Side-chain replacements in a nanobody against a bacterial ATP-binding protein

The target is a bacterial ATP-binding protein: MDIRIGVTQAPRELDLTVDDDLRDELHDRIDEAVSAGDGVLWLTDTSGREVAVPVAKIAYLEMGRDTGGRSIGFSS

Starting nanobody, numbered sequentially along the chain: EVQLVESGGGVVQPGGSLRLSCAASGFTFRHSAMYWYRQAAGIERELIASITYAGVINYVDSVKGRFTISRDNSENTMYLQMNSLRAEDTGLYYCASTLAIQVFRSGDSDVYWGQGTLVTVSS

Predicted structure:
Amino acid sequence: MDIRIGVTQAPRELDLTVDDDLRDELHDRIDEAVSAGDGVLWLTDTSGREVAVPVAKIAYLEMGRDTGGRSIGFSS
Amino acid sequence: EVQLVESGGGVVQPGGSLRLSCAASGFTFRHSAMYWYRQAAGIERELIASITYAGVINYVDSVKGRFTISRDNSENTMYLQMNSLRAEDTGLYYCASTLAIQVFRSGDSDVYWGQGTLVTVSS
């Protein structure tokens, strides 16, 4: 599953690939973090790359699908 | 309930070998990073080897070339093959696990720990 993260005040998206089975966990972790308004999201992708994004800097997060991707944005 | 159970510890002579196992349950093992830590008497626990859910491996210099970490996702088990053991390798060996997705806040701990298995290297 491809993940795209838009970061505020950054010109480029972060691109990651994680296992499809992580979709529900990622959604739940992001929902909790956004509700709290703080913290750092740590993701480890399939290549072993570790990415840390301050939750307050996340503009949107897109999760790809097998039949076609749809963007899931964090609106303010 | 998350459980991590180490096994395979014992007494060996210097230059000997041991194979440690860490059996995991209560979480999706293939989506976790796995770690080996060791603790010698009077010293803080130290990370010695790690393997990501995608199989990317790291070691500290003191064990590089002697120890090999591996995982078997079909058996929910991580291994540590320890060769060319030295007296300074004596200690309590812990497995640990973290999820591939974490939201870390000040004061949080997302690390799951086993109870440890004892390795004694004695002449």
């Amino acid at each position: 599953m491809d993940i795209r993260i838009g970061v505020t005040q950054a010109p480029r998206e972060l691109d990651l690939t994680v296992d499809d089975d992580l979709r529900d966990e990622l959604h739940d972790r992001i929902d909790e973090a956004v509700s709290a308004g703080d913290g750092v999201l740590w993701l480890t992708d399939t290549s072993g790359r570790e990415v840390a994004v301050p939750v307050a800097k996340i503009a949107y997060l897109e999760m790809g699908r097998d039949t076609g991707g749809r963007s899931i944005g964090f609106s303010s | 309930e998350v459980q991590l159970v180490e096994s395979g510890g014992g007494v060996v002579q210097p230059g000997g070998s041991l194979r440690l196992s860490c059996a995991a349950s209560g979480f999706t093992f293939r989506h976790s990073a796995m770690y080996w830590y060791r603790q010698a008497a009077g010293i803080e626990r130290e990370l010695i080897a790690s393997i990501t859910y995608a199989g990317v491996i790291n070691y500290v210099d003191s064990v590089k070339g002697r120890f090999t970490i591996s995982r078997d996702n079909s058996e929910n088990t991580m291994y540590l093959q320890m060769n060319s053991l030295r007296a300074e390798d004596t200690g309590l060996y812990y497995c640990a696990s973290t999820l591939a997705i974490q939201v870390f806040r000040s004061g949080d701990s997302d690390v799951y720990w086993g109870q440890g298995t004892l390795v004694t290297v004695s002449s």

All structures and binding outcomes here are computational estimates, and none has been measured.

1. Q: What does changing the binder's Val56 to Ala in CDR2 do? A: The candidate scores about level with the starting design, which remains the reference, meaning the best design so far. Neither is placed reliably on the target, so contacts cannot be compared.

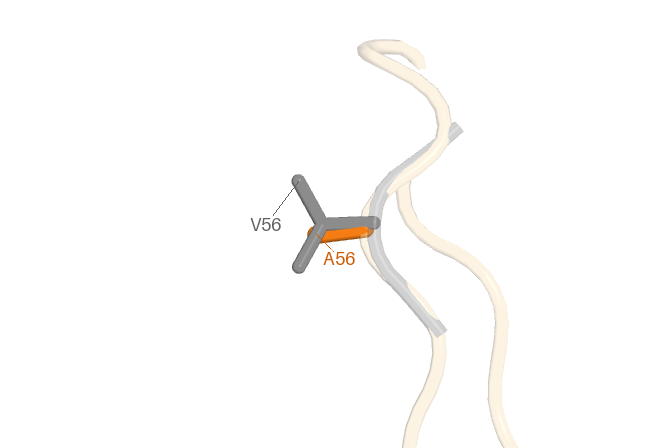
Val56 to Ala, with the old binder laid onto the new pose, the old side chain gray and the new orange; target residues, blue in close-ups, are too distant to appear. The close-ups each come from a single predicted structure, whose polar contacts are dashed; the text follows the consensus of the predictions, so the two can differ.

2. Q: How does Phe104 to Ser in CDR3 fare? A: It scores above the reference and takes its place. The binder now has a defined pose, with a backbone hydrogen bond between Ser104 and target Val40. That bond needs no particular side chain, so losing the bulky ring may be what helps.

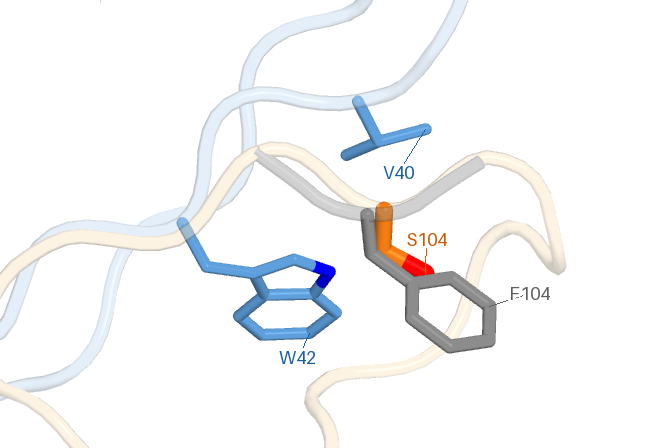
Phe104 to Ser, with target Val40 and Trp42.

3. Q: What follows from Ala100 to Asn together with Ile101 to Trp in CDR3? A: Predicted affinity is far lower. In the reference, Ala100 touches target Leu22 and pairs backbones with Thr44, while Ile101 nestles against target Leu22, Glu25, Leu26, Arg29 and Leu43. The candidate has no dependable pose. Crowding is plausible, but either replacement could be responsible.

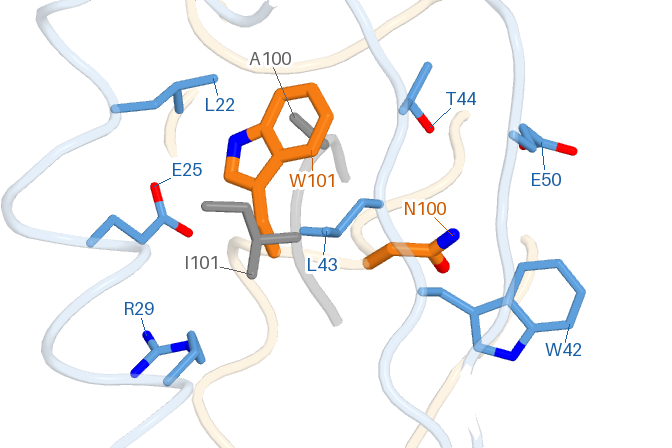
Ala100 to Asn and Ile101 to Trp, laid onto the earlier pose, near target Leu22, Glu25, Arg29, Leu43 and Thr44.

4. Q: What about the binder's Ala100 to Val alone? A: The calculation disfavors it, and the binder's placement becomes uncertain. A branched side chain may not fit where alanine lies close to target Leu22 and Thr44.

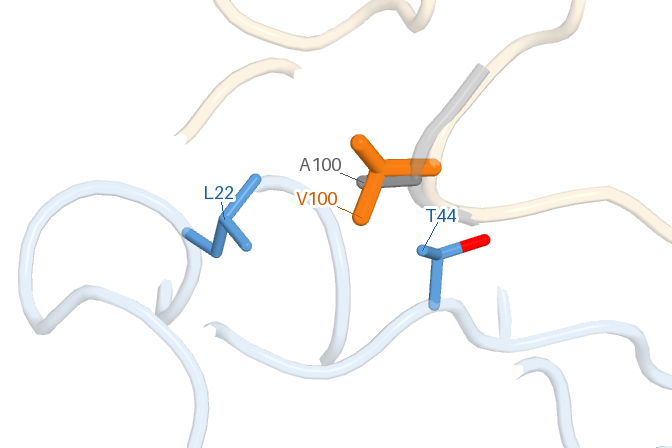
Ala100 to Val, beside target Leu22 and Thr44.

5. Q: How does His31 to Arg in CDR1 compare? A: It scores below the reference. Histidine rests on target Asp21 and Leu22 and hydrogen-bonds to Glu25, whereas arginine yields no reliable pose. Despite the nearby acids, fit seems to matter more than positive charge.

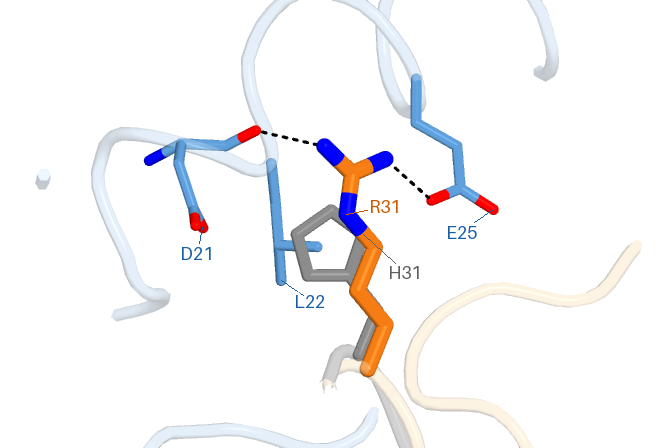
His31 to Arg, with target Asp21, Leu22 and Glu25.

6. Q: What does Gly107 to Leu in CDR3 do? A: Predicted affinity is lower. Glycine only grazes target Val40 and Trp42, yet with leucine the pose is unresolved. The loop may need glycine's small size or backbone freedom.

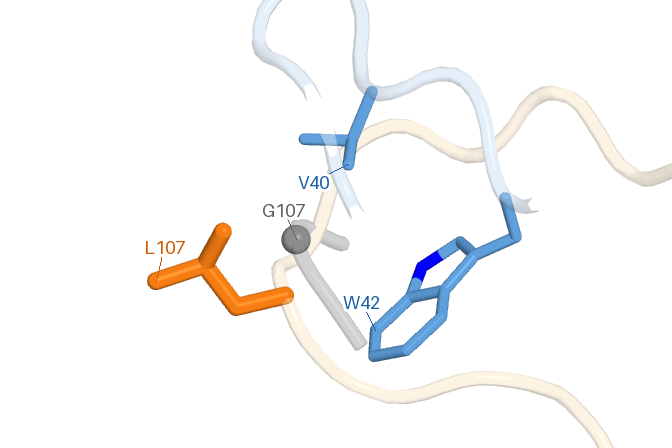
Gly107 to Leu, near target Val40 and Trp42.

7. Q: How does Ser109 to Phe in CDR3 fare? A: The calculation favors it, making it the reference. Serine contacts target Trp42; phenylalanine reaches Glu50 as well, and binder Tyr35 gains a hydrogen bond to that glutamate. A nonpolar side chain probably covers the tryptophan better.

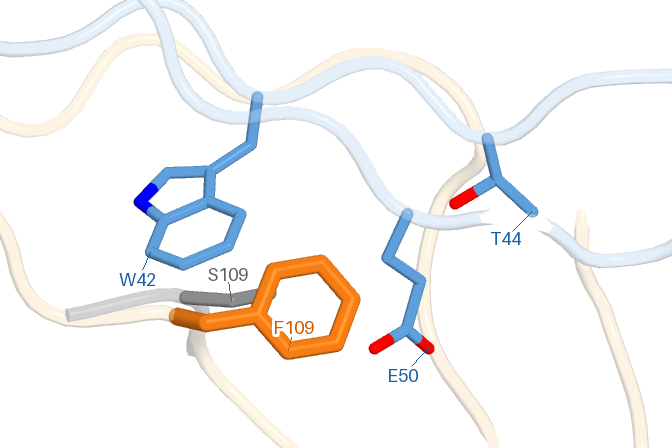
Ser109 to Phe, with target Trp42, Thr44 and Glu50.

8. Q: What comes of the binder's Gly107 to Arg? A: The candidate scores far below the reference. Glycine's backbone now hydrogen-bonds to target Trp42, and with arginine the binder cannot be placed confidently. Both a greasy and a charged replacement lose here, suggesting a limit set by size or loop shape.

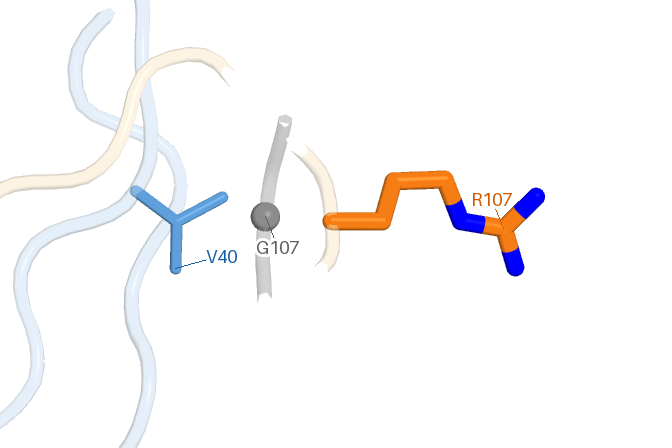
Gly107 to Arg, beside target Val40.

9. Q: What does Tyr53 to Phe in CDR2 do? A: It is strongly disfavored. Tyrosine lies against target Asp19, Leu22, Thr44, Asp45 and Thr46, and hydrogen-bonds to the backbone from Thr44 to Thr46. Phenylalanine lacks only the hydroxyl but leaves the pose uncertain, so that group probably anchors the ring.

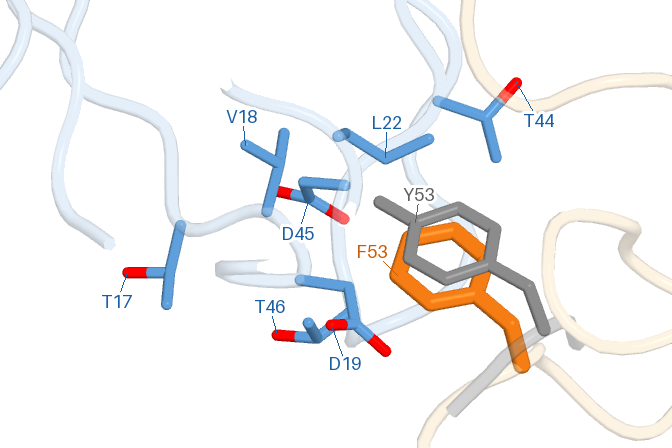
Tyr53 to Phe, with target Asp19, Leu22 and Thr44 through Thr46.

10. Q: How does Arg30 to Phe in CDR1 compare? A: Predicted affinity is much lower. Arginine forms a salt bridge with target Asp21, while phenylalanine finds no lasting contact. The lost charge pairing is the likely cost.

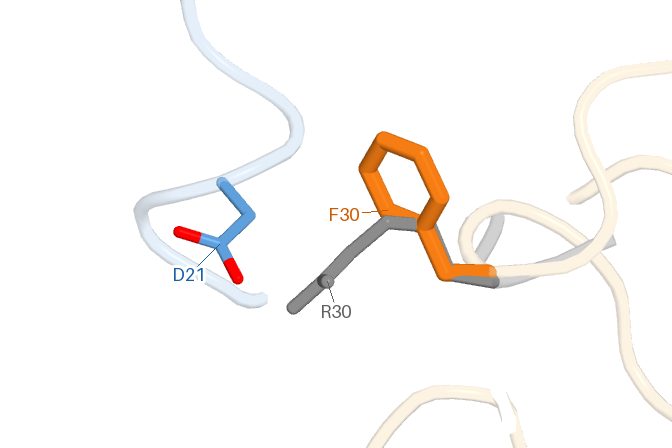
Arg30 to Phe, near target Asp21.

11. Q: What about Ala33 to Asn in CDR1? A: This candidate scores above the reference and is carried forward. Alanine has no consistent partner, but asparagine touches and hydrogen-bonds to target Thr44, which plausibly explains the gain. Binder His31 also gains a hydrogen bond to target Asp21, and binder Thr52 and Val56 settle against target Thr44 and Gly48, respectively. Binder Thr52 and Tyr53 lose their bonds to target Thr46.

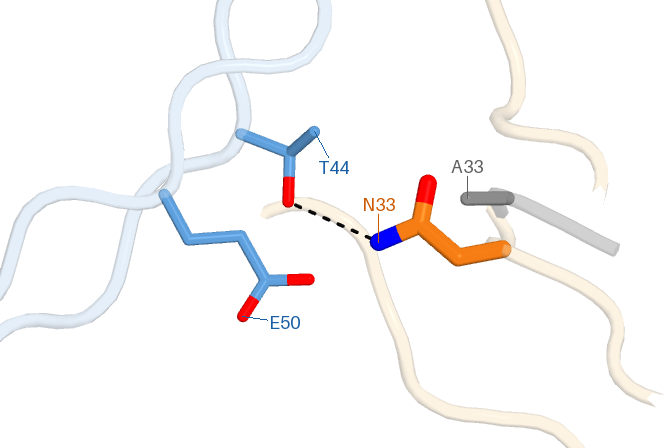
Ala33 to Asn, with target Thr44 and Glu50.

12. Q: What follows from His31 to Leu in CDR1 with Gln102 to Glu in CDR3? A: The pair is disfavored. Leucine still touches target Asp21 and Leu22 but loses the hydrogen bond to Asp21, while glutamate keeps the backbone pairing with target Trp42. Among other shifts, binder Ser104 loses a hydrogen bond to that tryptophan. The lost bonds or the added negative charge near an acidic surface could be responsible; the replacements' effects cannot be separated.

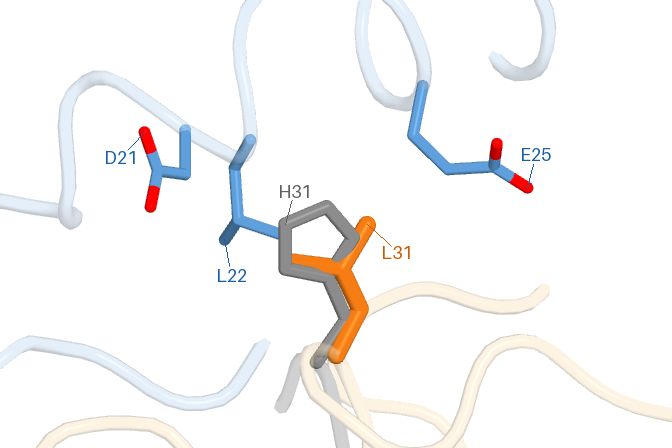
His31 to Leu, beside target Asp21, Leu22 and Glu25.

13. Q: How does the binder's Tyr53 to Trp fare? A: It scores below the reference. Tryptophan retains tyrosine's contacts, including a hydrogen bond to the target's Thr44 backbone, and also reaches Val18 and Thr46. The contacts do not explain the drop.

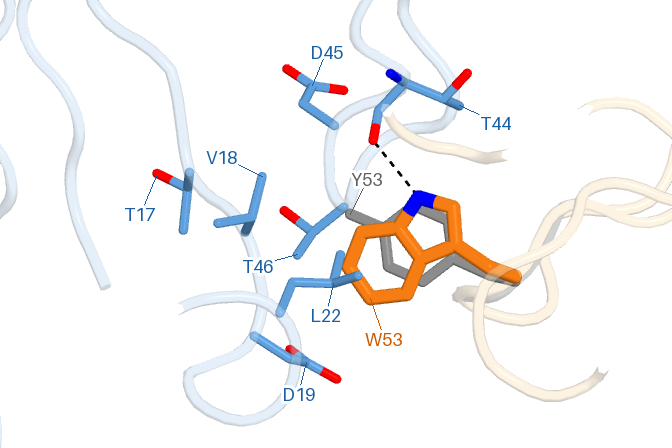
Tyr53 to Trp, with target Val18, Asp19, Leu22 and Thr44 through Thr46.

14. Q: What do Phe109 to Pro and Asp110 to Lys in CDR3 do together? A: Predicted affinity is higher, and both enter the reference. Proline stays against target Trp42, and neither residue at binder position 110 holds a target contact. Binder Gly107 gains a backbone hydrogen bond to target Trp42 as binder Ser104 loses its own bond there, and binder Val103 leaves target Leu41. Proline may stiffen the loop and lysine may suit the acidic target, but neither can be credited alone.

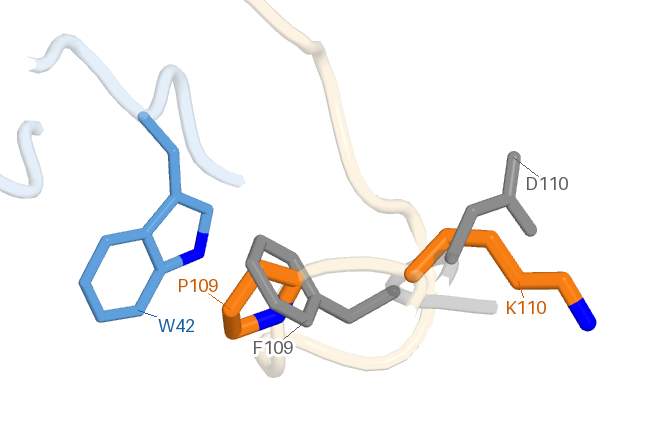
Phe109 to Pro and Asp110 to Lys, with target Trp42.

15. Q: What comes of the binder's Arg30 to Lys? A: Predicted affinity is essentially unchanged, and the reference keeps arginine. Lysine preserves the salt bridge with target Asp21, suggesting that positive charge is what counts.

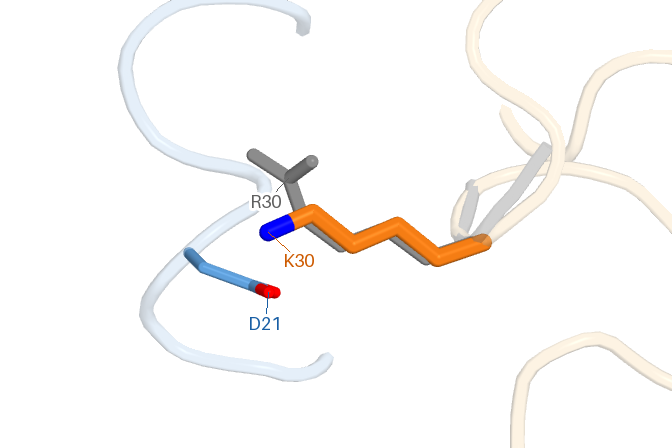
Arg30 to Lys, beside target Asp21.

16. Q: How does Arg105 to Lys in CDR3 compare? A: The two score about alike, so arginine stays. Either forms a salt bridge with target Asp38. Binder His31 loses its hydrogen bond to target Asp21 at no evident net cost.

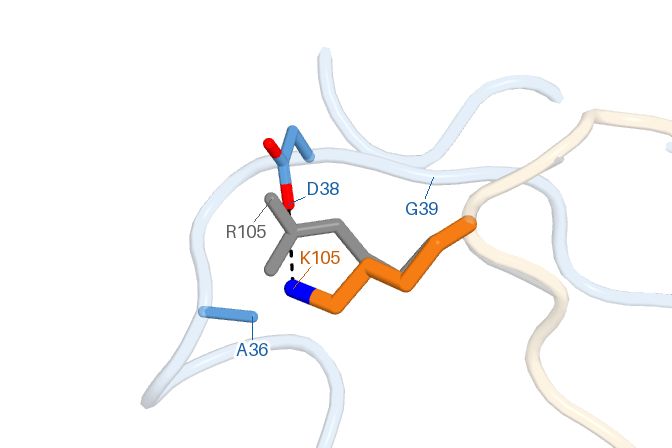
Arg105 to Lys, near target Ala36, Asp38 and Gly39.

17. Q: What does the binder's Tyr53 to Asp do? A: The calculation disfavors it. Aspartate only brushes target Asp19, Leu22 and Thr44, without tyrosine's hydrogen bond to the Thr44 backbone. It is probably too short, and target Asp19 and Asp45 may repel it.

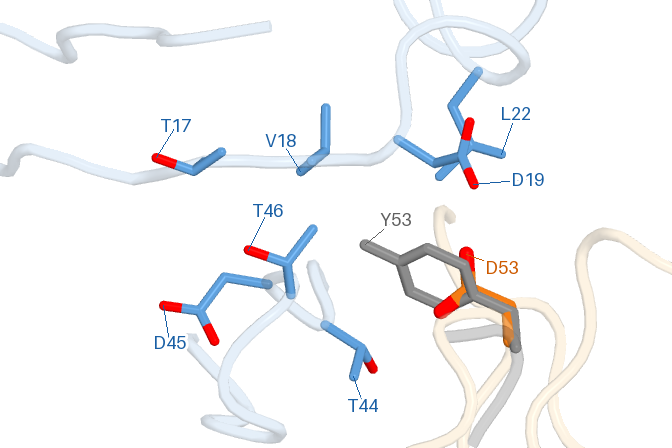
Tyr53 to Asp, with target Asp19, Leu22, Thr44 and Asp45.

18. Q: How does the binder's Ala100 to Leu fare? A: It scores far below the reference. Leucine keeps the backbone bond to target Thr44 and adds packing there and on Leu22. However, binder Asn33 loses its hold on target Thr44, and binder Tyr35 its bond to target Glu50. Bulk seems to displace neighboring contacts, consistent with the other losses at position 100.

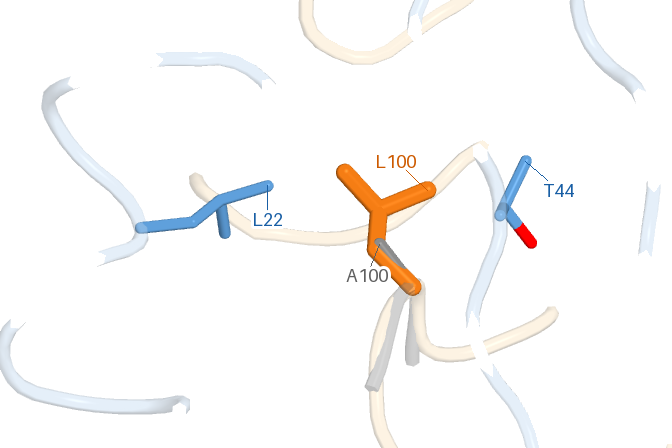
Ala100 to Leu, beside target Leu22 and Thr44.

The best design overall is candidate 14, which scores far above the start and has a confidently predicted interface. It carries Ala33 to Asn, Phe104 to Ser, Ser109 to Pro and Asp110 to Lys.

Its sequence is: EVQLVESGGGVVQPGGSLRLSCAASGFTFRHSNMYWYRQAAGIERELIASITYAGVINYVDSVKGRFTISRDNSENTMYLQMNSLRAEDTGLYYCASTLAIQVSRSGDPKVYWGQGTLVTVSS

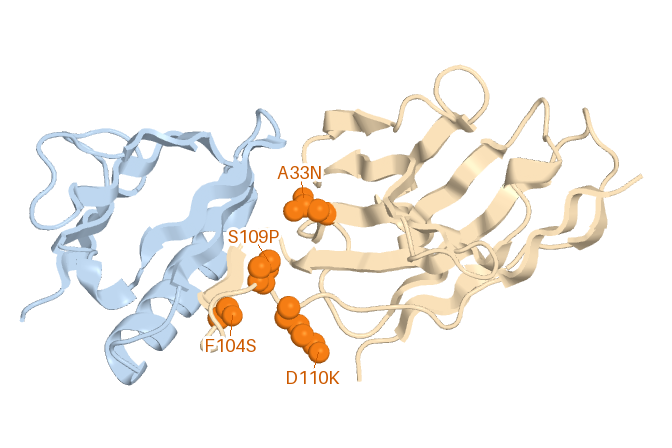
The whole final complex, with the target pale blue, the binder pale orange and side chains that differ from the start as orange spheres.

The predictions favor a CDR3 whose backbone at positions 100, 102 and 104 pairs with the target strand at Thr44, Trp42 and Val40. Small residues suit this arrangement: alanine at 100, serine at 104 and glycine at 107. Nonpolar binder residues Ile101 and Val103 lie against the neighboring target helix. At binder position 109, a nonpolar ring against target Trp42 is favored, with proline scoring best when accompanied by Lys110.

Around this core, the predictions favor arginine or lysine at binder positions 30 and 105, facing target Asp21 and Asp38. They also prefer binder side chains that combine fit with hydrogen bonding: histidine at 31, asparagine at 33 and tyrosine at 53, with Tyr35 reaching target Glu50. They disfavor bulk at binder positions 100, 104 and 107, loss of the charge at 30, and every tested replacement for His31 or Tyr53.